Q: A phenylalanine sits on a helix of this target, a glutaredoxin/thioredoxin-like protein from the Parcubacteria group, amid hydrophobic side chains edged by charges. How does the starting nanobody meet it?

Target: MKKITLDVLTTPGCIHCDEFLDFWQLIAGEWPNVTMREISIITIEGQVLARKHQMFAAPSIIVNDEVFASGGFNTVKFVEKIRELSI

Starting nanobody: DVQLVESGGGSVQAGGSLRLSCAASGKDLDLIVMGWFRQAPGKEREGVAAGDAVLRRTYYADSVKGRFTVSLDNAENTVYLQMNSLKPEDTALYYCAATRRYIRQPLPPENYAYWGQGTQVTVSS

A model of the two together, with the target as the first chain:
């Protein structure tokens, strides 16, 4: 499977961020080709990512350095994207 | 905010077939798992079959394997249950259920957040 990077930009106290991370934790074993990083907006790296992608809402889900979703996410569409990129 | 509407219930003779449908409607649908449950009088609600849109897997109670087929149309937010070789012991109120959260065990009813009102299936001898 092709390698995939998954960067999740979060903010403190973000309920939808926790929902995505909990979901990913449950299925990540099916996708060993995906390297996930959780990056908080309050860190230097988080600020850099936020400016690079012009992100204004959390969670920001970035796949192979391209924004998939911001402020919310569709779980099934996300997994379909991972599946397509894995081929 | 999610409404589930079942259809396709009815009465049939033993050995017959029925097809149940459940359509979801509402705002921001992201239904990851949809399933079918049943409850006969005096019994606990039990999982029958479920479909997982994320891993594209299906799950069945042992009592219905080989006779029932669940299928999920995620584009239409609809789950189906094809019931073949029906037996009197399949008589029950059949419920559709769904959840936005990923669950590892899709047959326990406590894992589901949204429920339909149910459709009656009656199988006579």
């Amino acid at each position: 499977m092709k390698k995939i990077t998954l960067d999740v930009l979060t903010t403190p106290g973000c309920i939808h961020c926790d929902e995505f991370l909990d979901f990913w934790q449950l299925i990540a074993g099916e996708w060993p080709n995906v390297t996930m990083r959780e990056i908080s907006i309050i860190t230097i790296e988080g600020q850099v990512l936020a400016r690079k992608h012009q992100m204004f809402a959390a969670p920001s889900i970035i796949v192979n350095d391209e924004v998939f979703a911001s402020g919310g996410f569709n779980t099934v569409k996300f997994v379909e994207k991972i599946r397509e990129l894995s081929i | 905010d999610v409404q589930l509407v079942e259809s396709g219930g009815g009465s049939v003779q033993a050995g017959g077939s029925l097809r149940l449908s459940c359509a979801a409607s509402g705002k921001d649908l992201d239904l990851i798992v949809m399933g079918w449950f049943r409850q006969a009088p005096g019994k606990e609600r039990e999982g029958v079959a479920a479909g997982d849109a994320v891993l594209r897997r299906t799950y069945y109670a042992d009592s219905v394997k080989g006779r029932f087929t669940v299928s999920l149309d995620n584009a239409e937010n609809t789950v189906y249950l094809q019931m073949n070789s029906l037996k009197p012991e399949d008589t029950a109120l059949y419920y559709c259920a769904a959840t936005r959260r990923y669950i590892r065990q899709p047959l326990p009813p406590e894992n589901y957040a949204y429920w339909g009102q149910g459709t009656q299936v009656t199988v006579s001898s």

A: Numbering sequentially along each chain, that is target Phe23, covered by Val54 from the binder's CDR2 loop and Tyr102 from CDR3. CDR1 lies against target Asn74, Thr75 and Val76. Every structure, gain, loss and tie here is computed rather than measured.

Q: What does R101K/R104L do in CDR3?

A: It ranks worse than the starting design, our incumbent. Binder Arg101 has no steady contact and Arg104 only grazes target Leu26. The variant cannot be placed reliably, so contacts leave the drop unexplained.

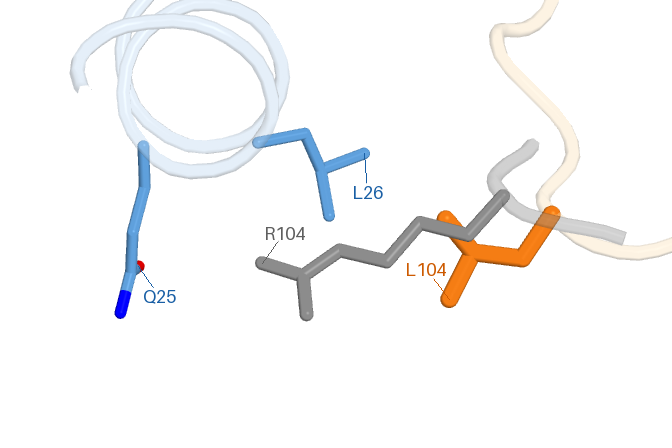
R104L near target Gln25 and Leu26, with the old side chain gray, the new one orange and target residues blue. Each close-up shows one of several predicted models, with close polar atoms joined by dashes; the text follows the consensus of the predictions, so the two can differ.

Q: And R57Y/R104D?

A: This variant is predicted to bind worse, and its pose is uncertain. It removes the salt bridge from CDR2's Arg57 to target Glu30 and puts an acid at 104, plausibly a poor match for that negative edge.

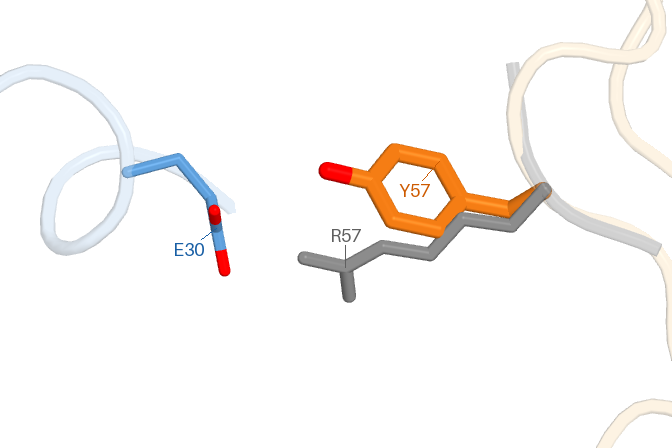
R57Y by target Glu30, with the variant laid onto the incumbent's pose.

Q: What about L29S/L31I in CDR1?

A: The model finds it less likely to bind. The two leucines only brush target Asn74 and Val76, respectively, and without a dependable new pose the cause is unclear.

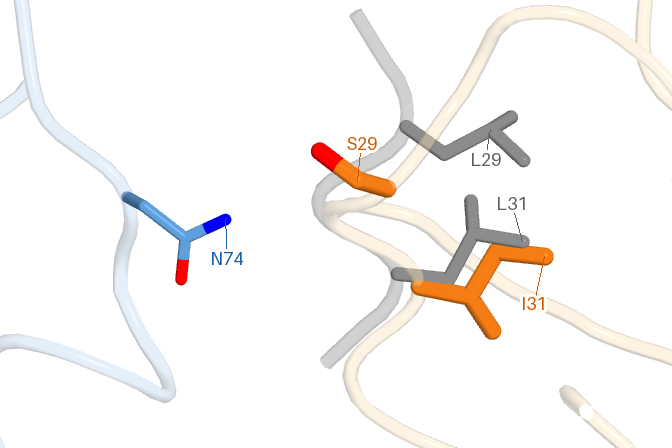
L29S/L31I near target Asn74.

Q: How does D30Y/A53I fare?

A: It ranks worse. Binder Asp30 hydrogen-bonds to target Thr75 and the backbone of Thr75 and Val76, while Ala53 in CDR2 skims that valine. The new arrangement is unresolved, but tyrosine may be too long to keep those bonds.

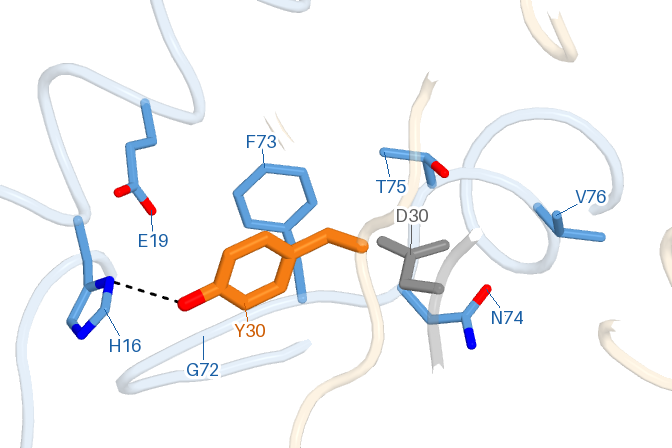
D30Y with target residues including Asn74, Thr75 and Val76.

Q: What comes of L31G/V54F?

A: A weaker binder is expected, with no settled pose. Binder Val54 nestles among target Phe23, Ile27 and Val79, where a ring may not fit. Glycine could also loosen CDR1.

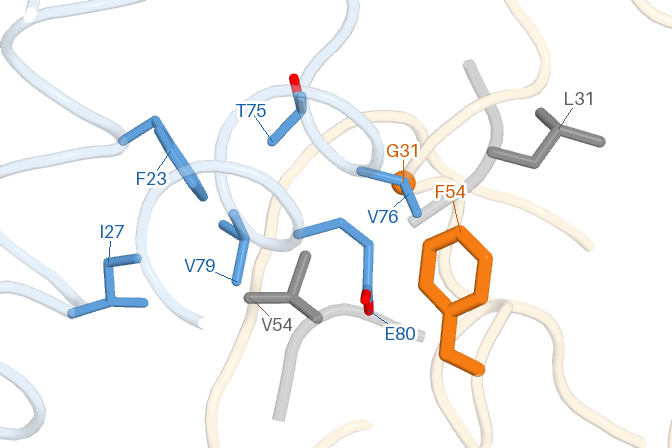
L31G/V54F laid onto the incumbent's pose, near target Phe23, Ile27, Val76 and Val79.

Q: And D30Y paired with L31V?

A: Predicted binding is worse, and the placement is doubtful. Binder Leu31 has little contact to lose, so suspicion falls on trading Asp30's hydrogen bonds for a bulky ring, though neither tyrosine variant isolates that replacement.

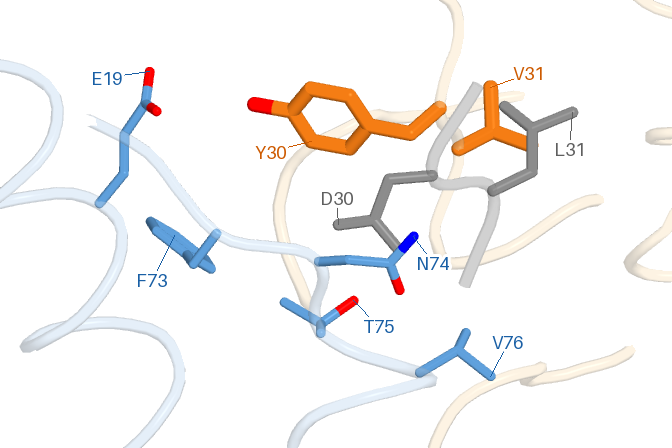
D30Y/L31V near target Glu19 and Phe73 through Val76.

Q: What happens with A53I/Y102W?

A: The pair is predicted to diminish binding. Binder Tyr102 rests on target Phe23, Leu26 and Ile27. Both replacements add bulk and might crowd the interface, but no trustworthy pose shows this.

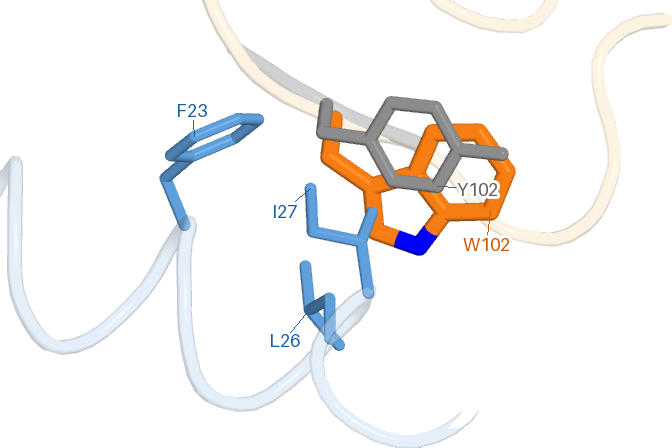
Y102W overlaid on the incumbent's pose, beside target Phe23, Leu26 and Ile27.

Q: How about A53T/L55R in CDR2?

A: That ranks worse than the incumbent. Binder Leu55 leans on target Glu30, and although arginine could in principle pair with that acid, no clear pose emerges. The polar threonine near target Val76 may also contribute.

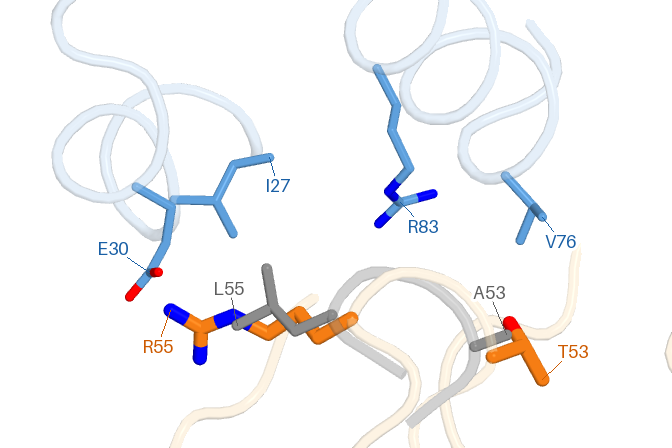
A53T/L55R overlaid on the incumbent's pose, with target Ile27, Glu30, Val76 and Arg83.

Q: What does D30N/I32P do in CDR1?

A: It is predicted to bind far better and becomes the incumbent. Asn30 still touches target Asn74 and hydrogen-bonds to Thr75, without aspartate's backbone bonds, and Pro32 meets target Thr75 more lightly than isoleucine does. Elsewhere, binder Val54 gains packing against target Thr75 and Val76, binder Arg104 bonds to the backbone of target Leu26, and binder Leu55 leaves target Glu30. Proline may stiffen the loop in a useful shape, or a neutral residue at 30 may suit the site; the two effects cannot be separated.

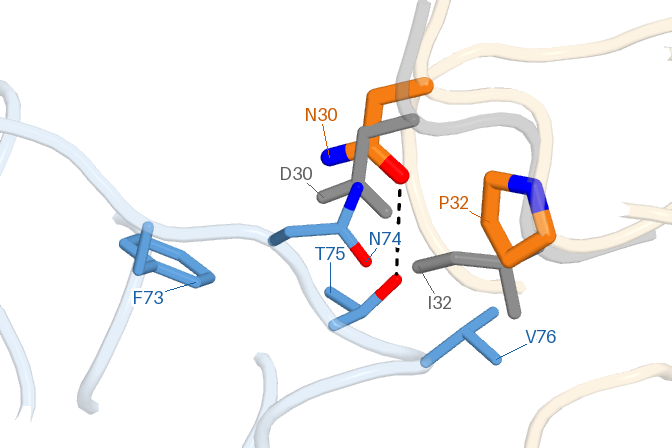
D30N/I32P against target Phe73, Asn74, Thr75 and Val76.

Q: On that background, what about P32L/R56G?

A: It ranks far worse and has no reliable pose. Binder Arg56 lies against target Arg83 despite their like charges. Glycine removes that packing, and together with losing proline it may leave both loops too mobile.

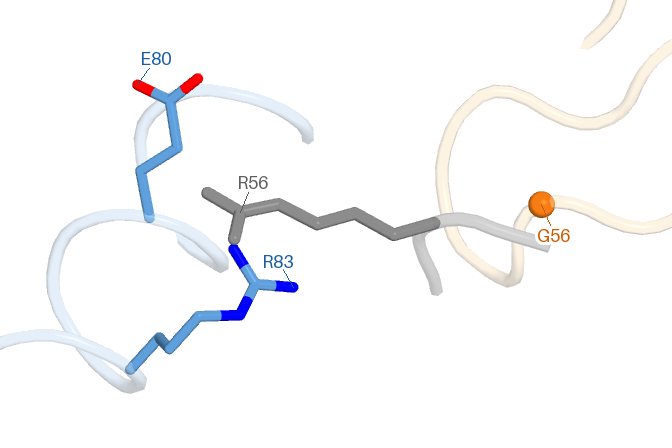
R56G near target Glu80 and Arg83.

Q: And A53F/R57F?

A: Binding is far less likely, by the model. Binder Ala53 now sits against target Val76, which Phe53 scarcely touches, and Phe57 gives up the salt bridge to target Glu30 with no steady contact in return. Binder Val54 also loses target Ile27, and the nanobody's own framework Asn74 loses target Val76.

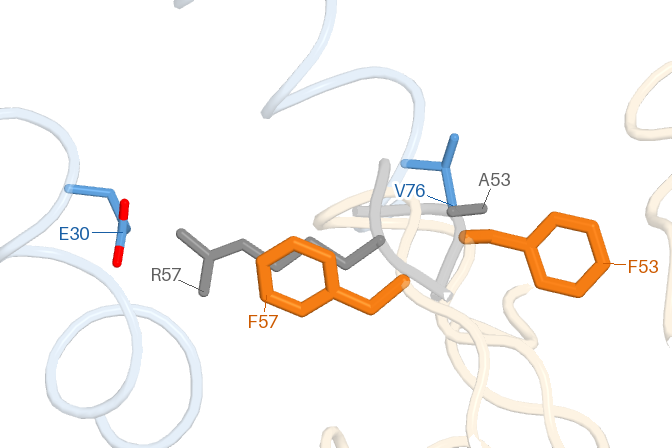
A53F/R57F with target Glu30 and Val76.

Q: How does R100S/I103T in CDR3 compare?

A: It is predicted to boost binding and is carried forward as the incumbent. Position 100 has no steady contact before or after, and Thr103 adds only a light touch on target Leu26. However, binder Arg101 gains a salt bridge to target Asp22, and binder Pro32 settles onto target Thr75, while binder Val54 loses target Val76. The benefit looks indirect, perhaps through the shape of CDR3.

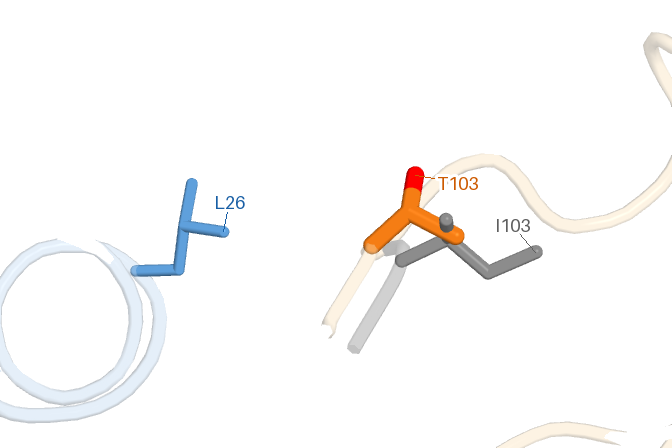
I103T beside target Leu26.

Q: What of R104L/P108E?

A: It ranks about the same, so the incumbent stays. Leucine keeps Arg104's packing on target Leu26 but loses its backbone hydrogen bond there and its salt bridge to target Glu30. Neither residue at 108 makes steady contact. Those polar bonds therefore seem dispensable here.

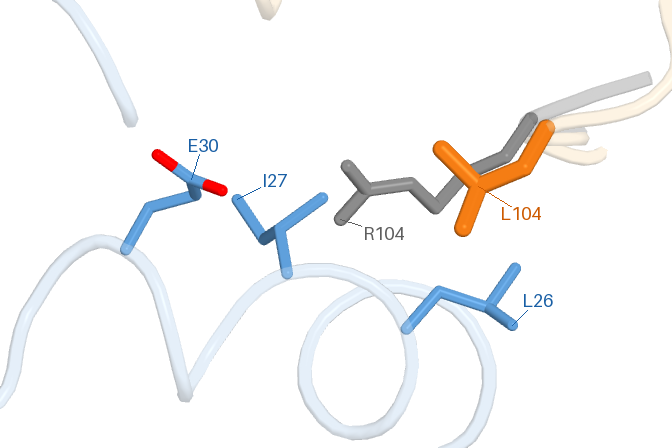
R104L near target Leu26, Ile27 and Glu30.

Q: And P32F/R101Y?

A: This is expected to be a far weaker binder, and it adopts a different pose. Phe32 lies on target Val76 instead of Thr75, and Tyr101 exchanges the salt bridge to target Asp22 for a glancing contact with target Phe73. Either replacement could drive the shift.

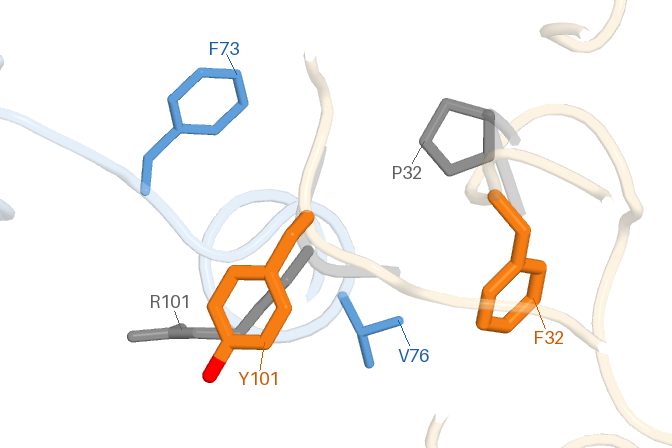
P32F/R101Y near target Phe73 and Val76, with the old binder laid onto the new pose.

Q: What does P32G/V54A give?

A: It gives far worse predicted binding and no convincing placement. Alanine is probably too small to span target Phe23, Ile27, Thr75 and Val79 as valine does, while glycine removes proline's rigidity and the ring that touches target Thr75.

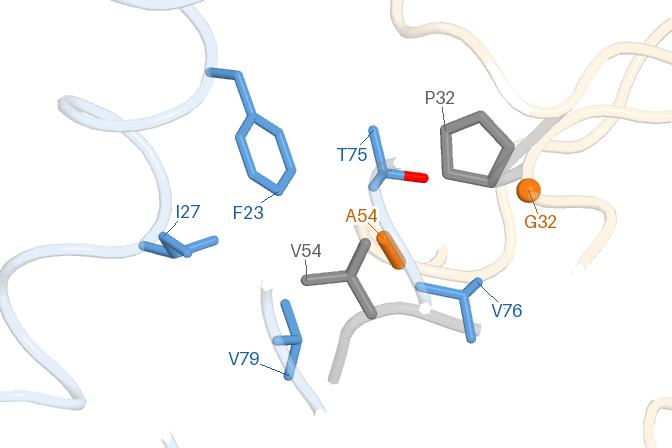
P32G/V54A with target Phe23, Ile27, Thr75, Val76 and Val79.

Q: How about L55E/Y102V?

A: The variant ranks far worse. Leu55, which in the incumbent lies along target Ile27 and Glu30, becomes an acid close to that glutamate, likely repelling it. Val102 keeps only target Leu26 of tyrosine's partners. Binder Val54 also slips from target Phe23 and Ile27 toward Val76, which binder Ala53 loses.

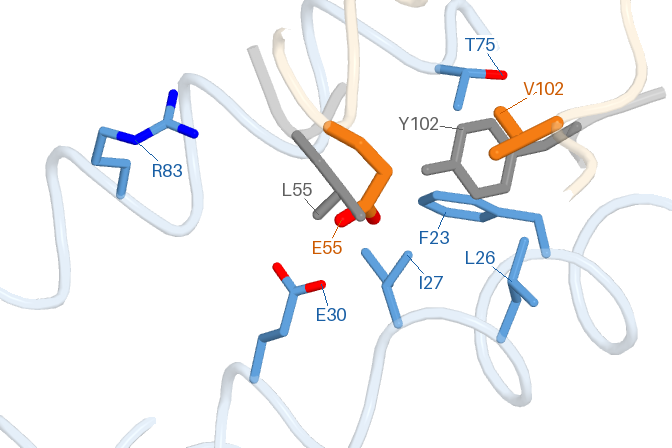
L55E/Y102V with target residues including Phe23, Leu26, Ile27 and Glu30.

Q: And L29I/N30V?

A: Predicted binding is essentially unchanged, and the incumbent remains. Val30 still touches target Asn74 but lacks asparagine's hydrogen bonds to target Thr75 and the Phe73 backbone. Position 29 loses a faint contact and binder Pro32 leaves target Thr75, while binder Val54 regains target Val76. Hydrogen bonding at 30 thus seems optional here, hinting that tyrosine's difficulty is its size.

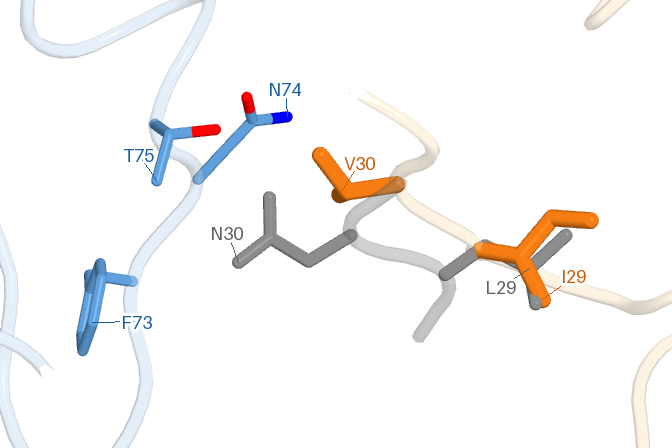
L29I/N30V beside target Phe73, Asn74 and Thr75.

Q: Which design is best overall?

A: The one carrying D30N/I32P/R100S/I103T, which ranks far better than the start and has a confidently predicted interface.

Its sequence: DVQLVESGGGSVQAGGSLRLSCAASGKDLNLPVMGWFRQAPGKEREGVAAGDAVLRRTYYADSVKGRFTVSLDNAENTVYLQMNSLKPEDTALYYCAATSRYTRQPLPPENYAYWGQGTQVTVSS

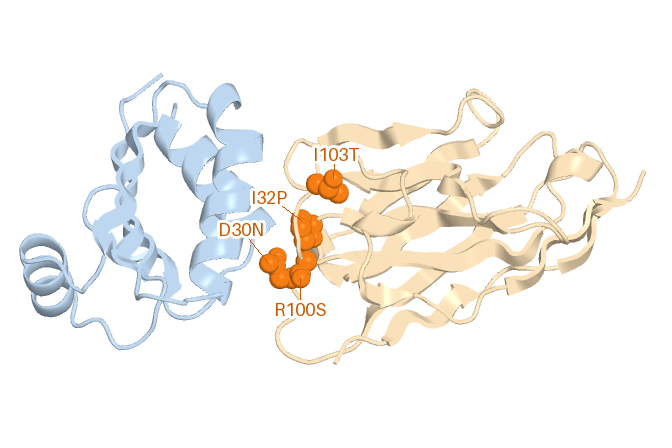
The final complex, with the target pale blue, the binder pale orange and side chains that differ from the start as orange spheres.

Q: So what does this target want from a binder?

A: The predictions favor hydrophobic cover for target Phe23, Leu26, Ile27 and Val79, supplied by the binder's compact Val54, aromatic Tyr102 and neighboring Leu55, with small Ala53 against target Val76. Around that core they favor binder Arg57 and Arg101 facing target Glu30 and Asp22, and Arg56 lying against target Arg83. In CDR1 they favor proline at 32 and a small neutral residue at 30, while position 104 in CDR3 tolerates leucine in the best design.

Since replacements come in pairs, each preference is an inference. The patterns to avoid are aromatic bulk at binder positions 30, 32, 53 or 54, shrinking 54 or 102, an acid at 55, and losing Pro32, Arg57 or Arg101.